The target is a response regulator from Pseudomonas, possibly a single domain of it: MRSLKVLVVEHQPARLLQLHQMLNACGVYGVRVAEDPASARRTLERQGPVDVVVFGSQATSALMFLDALAASGETAGVIIQGRSECPETTAAVRRARQAGLWVLGVLPWGQAVCPLHQMLCRFKVHVAEPLIA

The starting design is a 65-residue minibinder: MSKKERIRRLKKSEKKAVRDVKKSAEKIEEASDEGSADSERKIAKYRVEYDEDANKLKAILAELS

Computed backbone of the complex, before any changes:
Amino acid sequence: MRSLKVLVVEHQPARLLQLHQMLNACGVYGVRVAEDPASARRTLERQGPVDVVVFGSQATSALMFLDALAASGETAGVIIQGRSECPETTAAVRRARQAGLWVLGVLPWGQAVCPLHQMLCRFKVHVAEPLIA
Amino acid sequence: MSKKERIRRLKKSEKKAVRDVKKSAEKIEEASDEGSADSERKIAKYRVEYDEDANKLKAILAELS
Repeated sequence: MRSLKVLVVEHQPARLLQLHQMLNACGVYGVRVAEDPASARRTLERQGPVDVVVFGSQATSALMFLDALAASGETAGVIIQGRSECPETTAAVRRARQAGLWVLGVLPWGQAVCPLHQMLCRFKVHVAEPLIA
Repeated sequence: MSKKERIRRLKKSEKKAVRDVKKSAEKIEEASDEGSADSERKIAKYRVEYDEDANKLKAILAELS
């Protein structure tokens, strides 16, 4: 978990803090934050690629952002915040998969740390971590 | 001071507090990237700074609500 780089895209400061604290509780300390997709793209350009992006399915231009992430090759996986029944969430999951991004899961807002930890563990195992850290 | 002026000052303070949280988060990431025995000690130190910065931001957000 310590070597993972995660970018959180969230415009609401309270939600951003909660997500950052949840990631730290999972042992992820490589956390970058952005308020919106434009800032997220600038962060990726300035600070380099990340392993996982967490963002809300209802974010402005969410589908265009997913296309840009896939085209850049700077991100391997995504975690989508939203309700699994919501059309915006379903559309984001489908688009990310079509673009070649790995959807680790859907994280409802206000969820506990355990679901987030499980998604990140699936990512870590998949990228062929030879030793369990 | 008027309500509008207080809100404007609080929003300015919020913007600074967000920058401070980003800076302490960057320190945590840099410490984690070192991968040394000392990195755990630095992570713990910078998490304290992050918690302080986060609490300041939470207080500002509470006043703005």

The site combines a helical surface of the target (Pro13, Ala14, Leu17, Gln18, His20, Gln21, Asn24, Ala25) with its loop residues Arg2, Tyr29 and Gly30 and strand residue Arg32. Two binder helices face it. All structures and binding effects here are computed, not measured. Each candidate is made from, and compared with, the best design so far, called the baseline.

Problem 1. What happens to binding with S32E, in helix 1?

Solution. It likely goes down. Binder Ser32 only grazes target Arg2 and Tyr29, and with glutamate there is no reliable model of the complex. The longer, charged side chain may not fit beside these loops. The starting design remains the baseline.

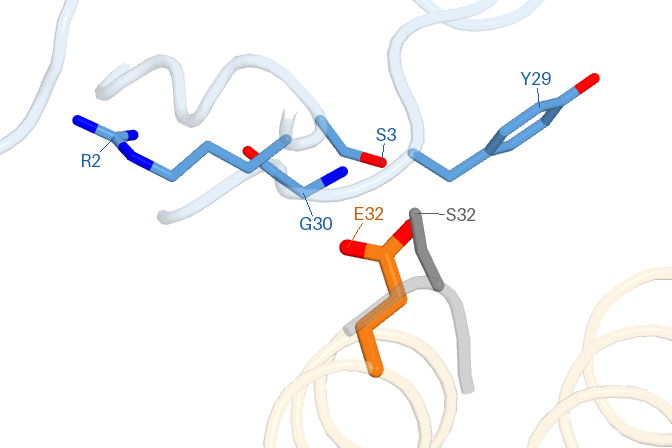
S32E near target Arg2, Tyr29 and Gly30, with the old side chain gray, the new one orange and target residues blue. Dashes in these pictures mark polar contacts in a single prediction; a bond that most other predictions lack is treated as absent in the text.

Problem 2. Is D33Q, in helix 1, a gain or a loss for binding?

Solution. A predicted gain. Binder Asp33 forms a salt bridge with target Lys5, which neutral glutamine only brushes, and binder Glu29 loses its bridge to Lys5 too. In exchange, binder Lys22 meets target Glu35 and binder Ser32 settles against target Tyr29. This packing may outweigh the lost charge pairs. D33Q joins the baseline.

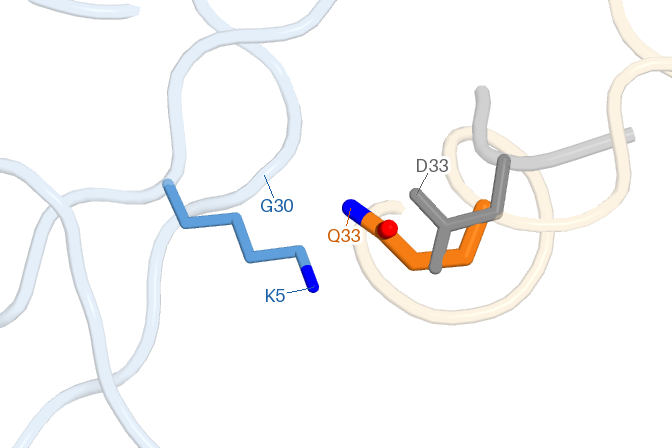
D33Q with target Lys5 and Gly30.

Problem 3. With Gln33 in place, what is the verdict on S32E: tighter, looser or the same?

Solution. Much looser, by prediction. Binder Ser32 now rests on target Tyr29, and the glutamate candidate finds no convincing placement. Pressing a carboxylate against the ring could cost both room and hydration. Serine stays.

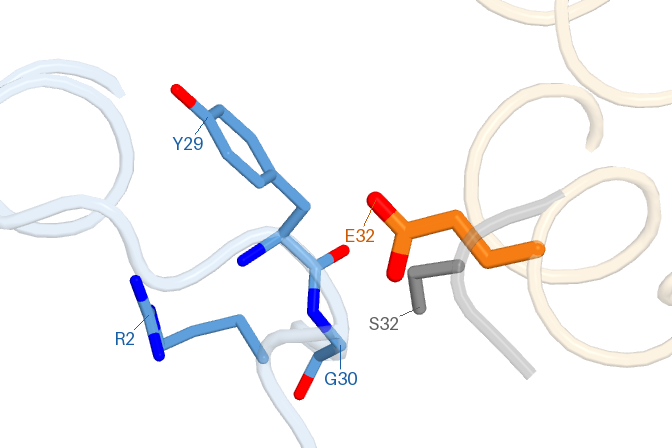
S32E with target Arg2, Tyr29 and Gly30.

Problem 4. Is L57I, in helix 2, worth making?

Solution. Probably not; binding is predicted to fall sharply. Binder Leu57 lies against target Leu17, whereas the isoleucine candidate cannot be placed with confidence. Isoleucine is similarly hydrophobic but branches nearer the backbone, which may suit both the helix and this contact less well. Leucine stays.

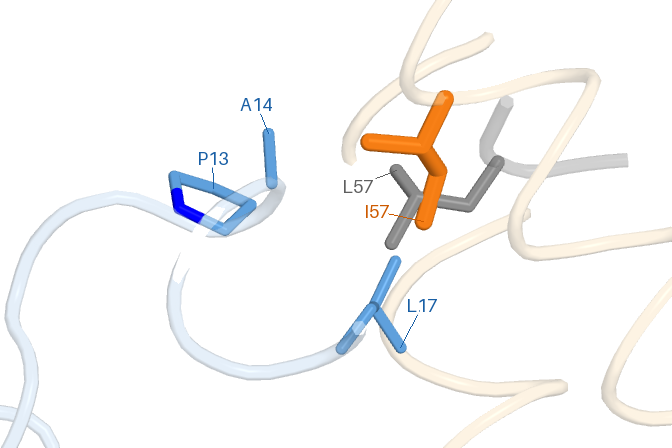
L57I with target Pro13, Ala14 and Leu17.

Problem 5. Does A25K/Y50L, one edit in each helix, give a stronger binder than the baseline?

Solution. No, it is predicted to be far weaker. Binder Ala25 touches target His20, while binder Tyr50 covers target Leu17, His20 and Gln21 and hydrogen-bonds to the histidine. The candidate's binding mode is uncertain. Lysine may crowd the site, or leucine may cover less than the ring, but neither effect is isolated. Both edits are dropped.

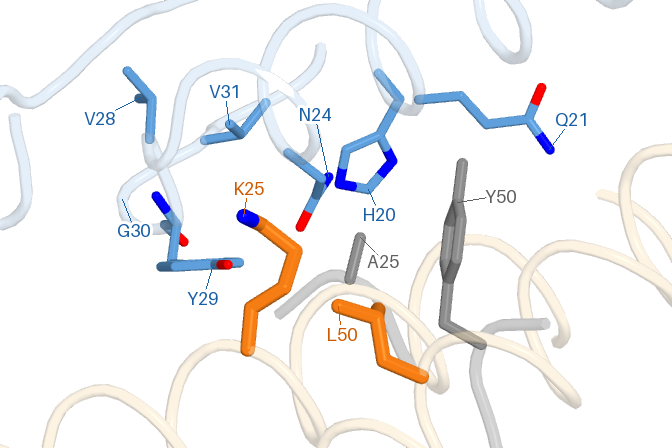
A25K/Y50L with target His20, Gln21, Asn24 and Tyr29.

Problem 6. What happens to binding with S32A/K58Q?

Solution. It likely goes down. Binder Ser32 contacts target Tyr29, and binder Lys58, in helix 2, leans on target Leu17. No dependable complex emerges after the edits. Either shortened side chain could give up useful packing, and neither is kept.

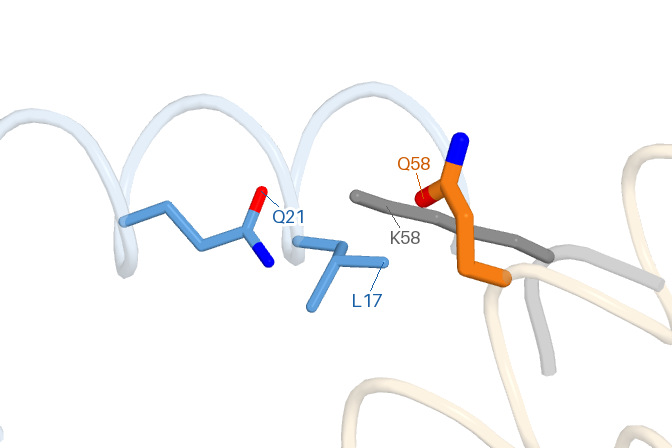
K58Q with target Leu17 and Gln21.

Problem 7. Would you call E40P, in helix 2, a gain or a loss?

Solution. A predicted loss. Binder Glu40 pairs with target Arg2, and the candidate has no trustworthy placement. Proline removes the charge and lacks the backbone NH used in helical hydrogen bonds, so either could matter. Glutamate stays.

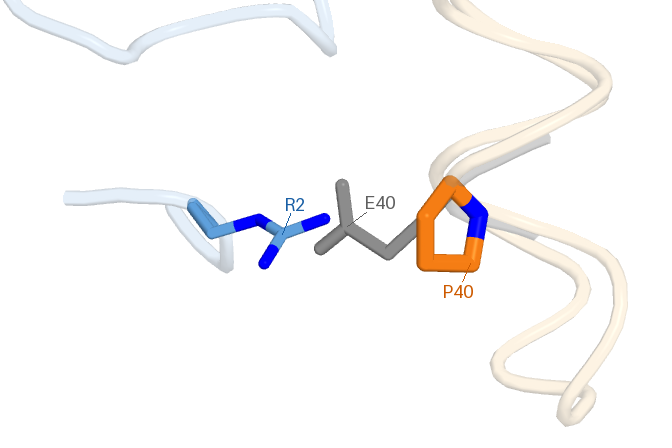
E40P with target Arg2.

Problem 8. What is the verdict on S32H: tighter, looser or the same?

Solution. Much looser binding is expected. The contact between binder Ser32 and target Tyr29 gives way to an ill-defined complex. Since histidine and glutamate both fare poorly, limited room is a likelier explanation than negative charge alone. The baseline stands.

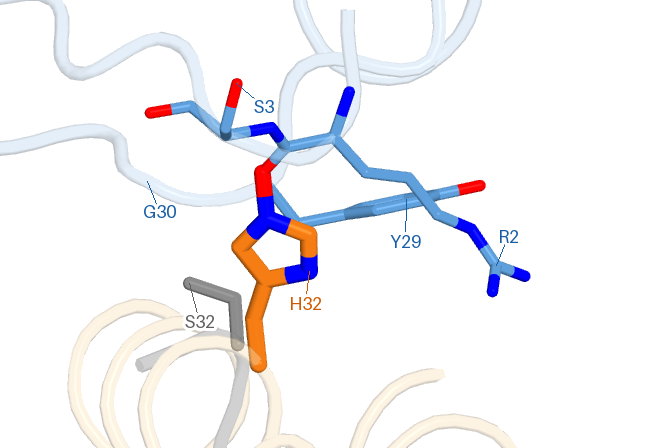
S32H with target Arg2, Ser3, Tyr29 and Gly30.

Problem 9. Is R47K, in helix 2, worth making?

Solution. Not for binding; little change is expected. Binder Arg47 lies against target Tyr29 and hydrogen-bonds to it. Lysine loses the bond but keeps the packing and also reaches target Asn24, suggesting that either long, positive side chain serves. The baseline keeps arginine.

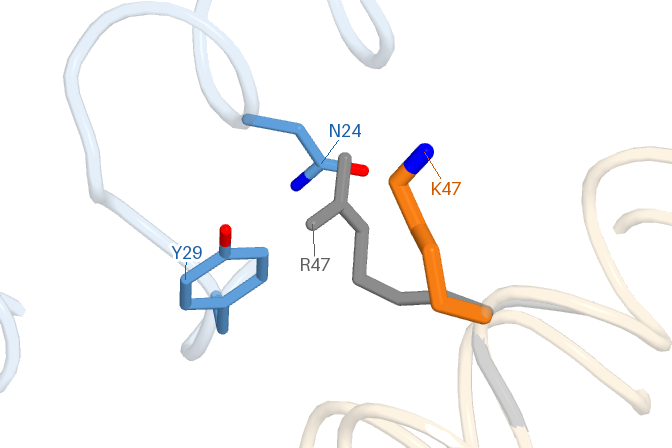
R47K with target Asn24 and Tyr29.

Problem 10. Does D51N, in helix 2, give a stronger binder than the baseline?

Solution. Yes, it is predicted to be far stronger. Binder Asp51 has no persistent target contact, asparagine just skims target Gln21, and binder Lys22 loses its packing against target Val33 and Glu35. These contacts do not explain the gain, although removing a charge near the interface might lower the cost of shedding water. D51N is carried forward.

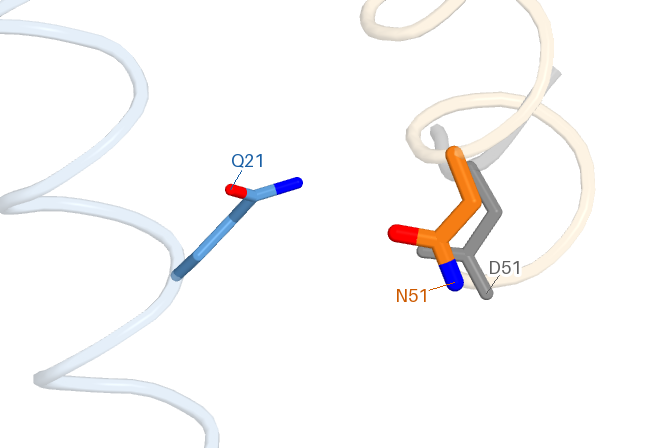
D51N with target Gln21.

Problem 11. What happens to binding with I28L, in helix 1?

Solution. It likely goes up a great deal. Both side chains sit against target Tyr29, but contacts shift elsewhere. Binder Ala54 now touches target Gln21, and binder Asn55 and Lys58 hydrogen-bond to target Gln21 and Gln18, respectively. Binder Val18 and Ala25 leave target Pro13 and His20, and binder Lys22 loses a salt bridge to target Glu35. Leucine's shape may let helix 2 seat more closely. I28L enters the baseline.

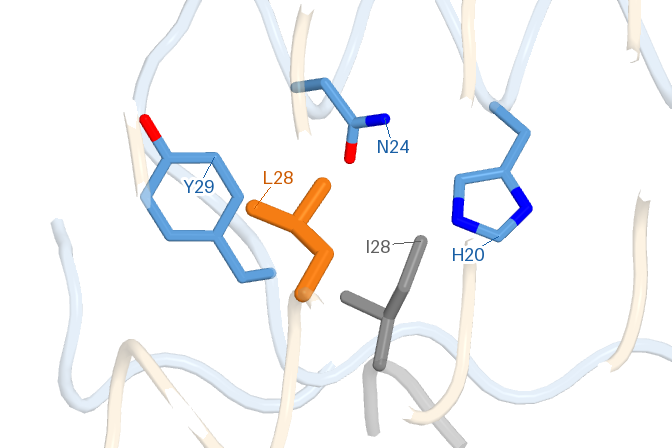
I28L with target His20, Asn24 and Tyr29.

Problem 12. Is Y50F/K58M, both in helix 2, a gain or a loss?

Solution. A computed gain. Binder Phe50 keeps the ring against target His20 and Gln21 but gives up the hydrogen bond to His20. Binder Met58 trades lysine's hydrogen bonds to target Gln18 and Gln21 for contact with target Ala14, while still touching Leu17. Nonpolar coverage may suit this helix, though neither edit can be credited alone. Both are kept.

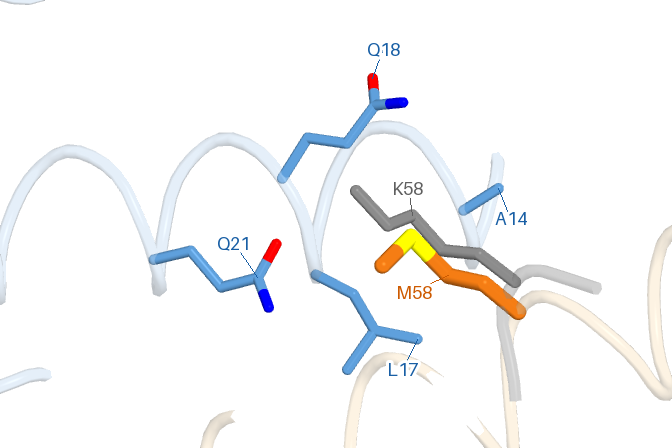
K58M with target Ala14, Leu17, Gln18 and Gln21.

Problem 13. What is the verdict on E40R/F50Y: tighter, looser or the same?

Solution. Much looser, as modelled. Binder Glu40 pairs with target Arg2 and binder Phe50 covers target His20 and Gln21, but the candidate has no clear bound arrangement. Repulsion between the two arginines is plausible, and the restored hydroxyl may also contribute. Both edits are dropped.

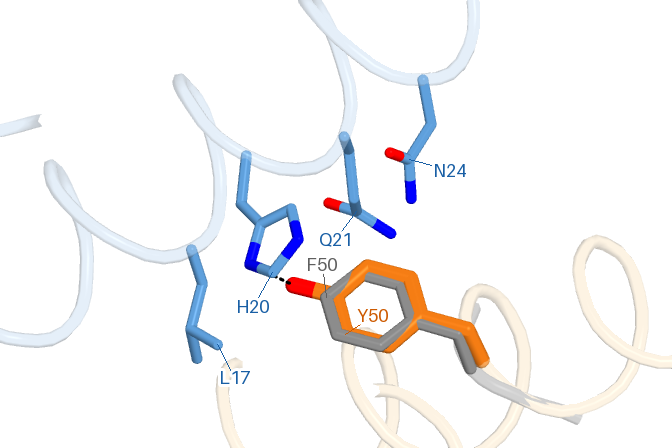
F50Y with target Leu17, His20, Gln21 and Asn24.

Problem 14. Is L28I/A54L worth making?

Solution. Probably not; a steep fall in binding is predicted. Binder Leu28 meets target Tyr29 and binder Ala54 meets target Gln21, while the candidate's contacts cannot be assigned reliably. One edit reverses an earlier gain and the other may add too much bulk to helix 2, but their shares are unknown. The baseline stands.

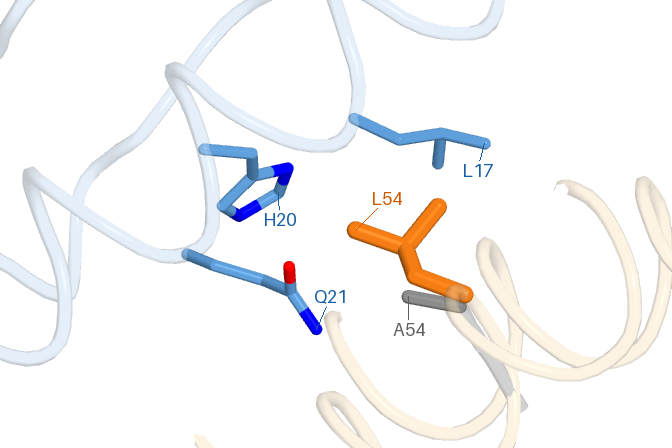
A54L, overlaid on the baseline's pose, with target Leu17, His20 and Gln21.

Problem 15. Does L28Y/N55Q give a stronger binder than the baseline?

Solution. No, it is expected to be far weaker. Binder Leu28 fits against target Tyr29 and binder Asn55 hydrogen-bonds to target Gln21. With both enlarged, no credible complex appears. Tyrosine may crowd the loop, or glutamine's extra carbon may misplace its amide. Neither edit is kept.

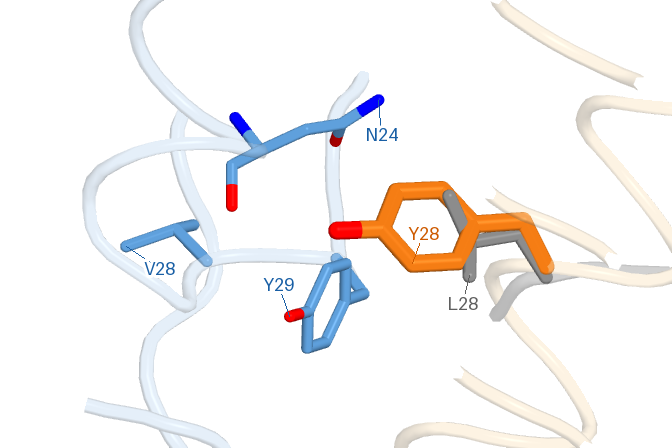
L28Y, overlaid on the baseline's pose, with target Asn24, Val28 and Tyr29.

Problem 16. What happens to binding with L57F?

Solution. It likely goes down. Binder Phe57 touches target Leu17 just as leucine does, so the contacts alone give no explanation. Together with L57I, this suggests that shape matters here beyond hydrophobicity. Leucine stays.

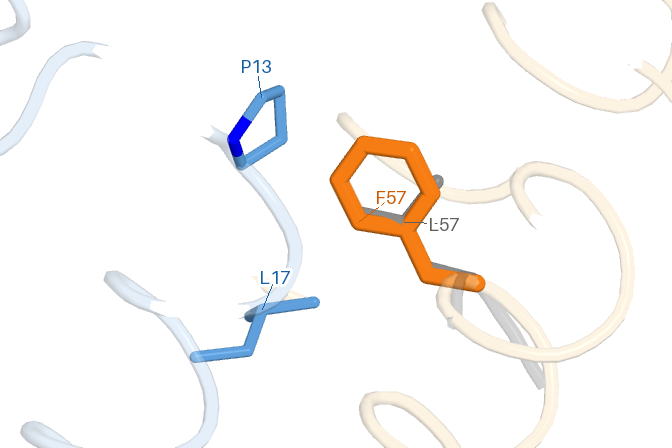
L57F with target Pro13 and Leu17.

Problem 17. Would you call I43W, in helix 2, a gain or a loss?

Solution. A large predicted loss. Binder Ile43 is one of several side chains around target Tyr29, and tryptophan leaves the binder's position unresolved. Its double ring may be too big for that cluster. Isoleucine stays.

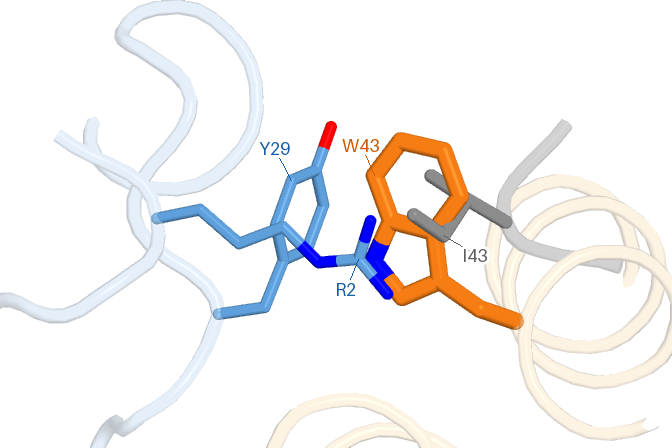
I43W with target Arg2 and Tyr29.

The best design overall is candidate 12, which carries I28L/D33Q/Y50F/D51N/K58M. Its interface is confidently modelled, and it is predicted to bind far better than the starting design.

Its sequence is: MSKKERIRRLKKSEKKAVRDVKKSAEKLEEASQEGSADSERKIAKYRVEFNEDANKLMAILAELS

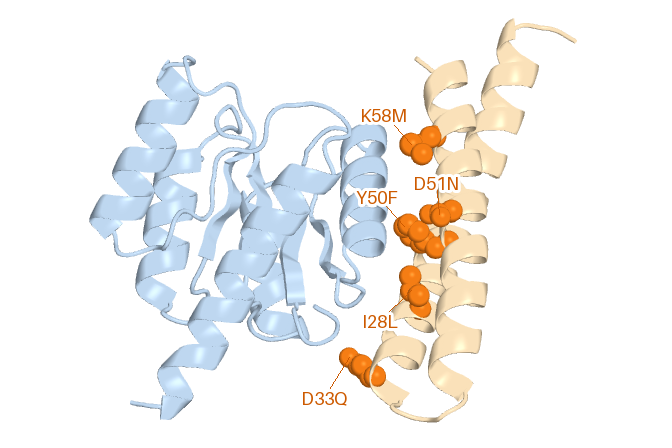
The final complex, with the target pale blue, the binder pale orange and side chains that differ from the start as orange spheres.

The predictions favor a binder that holds two patches. Around target Tyr29, they favor a close-fitting binder cluster: leucine at 28, a small serine at 32, isoleucine at 43 and arginine or lysine at 47. Beside it, binder Glu29 and Glu40 supply negative charges for target Arg32 and Arg2.

Along the target helix, they favor mostly nonpolar coverage. Binder Phe50 lies over target His20 and Gln21, and binder Val21, Leu57, Met58 and Leu61 together cover target Pro13, Ala14 and Leu17. Target Gln21 also meets the binder's small Ala54 and hydrogen-bonding Asn55. At the fringe, neutral amides are preferred to aspartate at binder positions 33 and 51.

The predictions argue against larger side chains at binder positions 32 and 43, isoleucine or phenylalanine at 57, and proline at 40. Extra bulk at 25, 28, 54 or 55, loss of the ring at 50 and a positive charge at 40 also look unfavorable, though that evidence comes only from paired edits.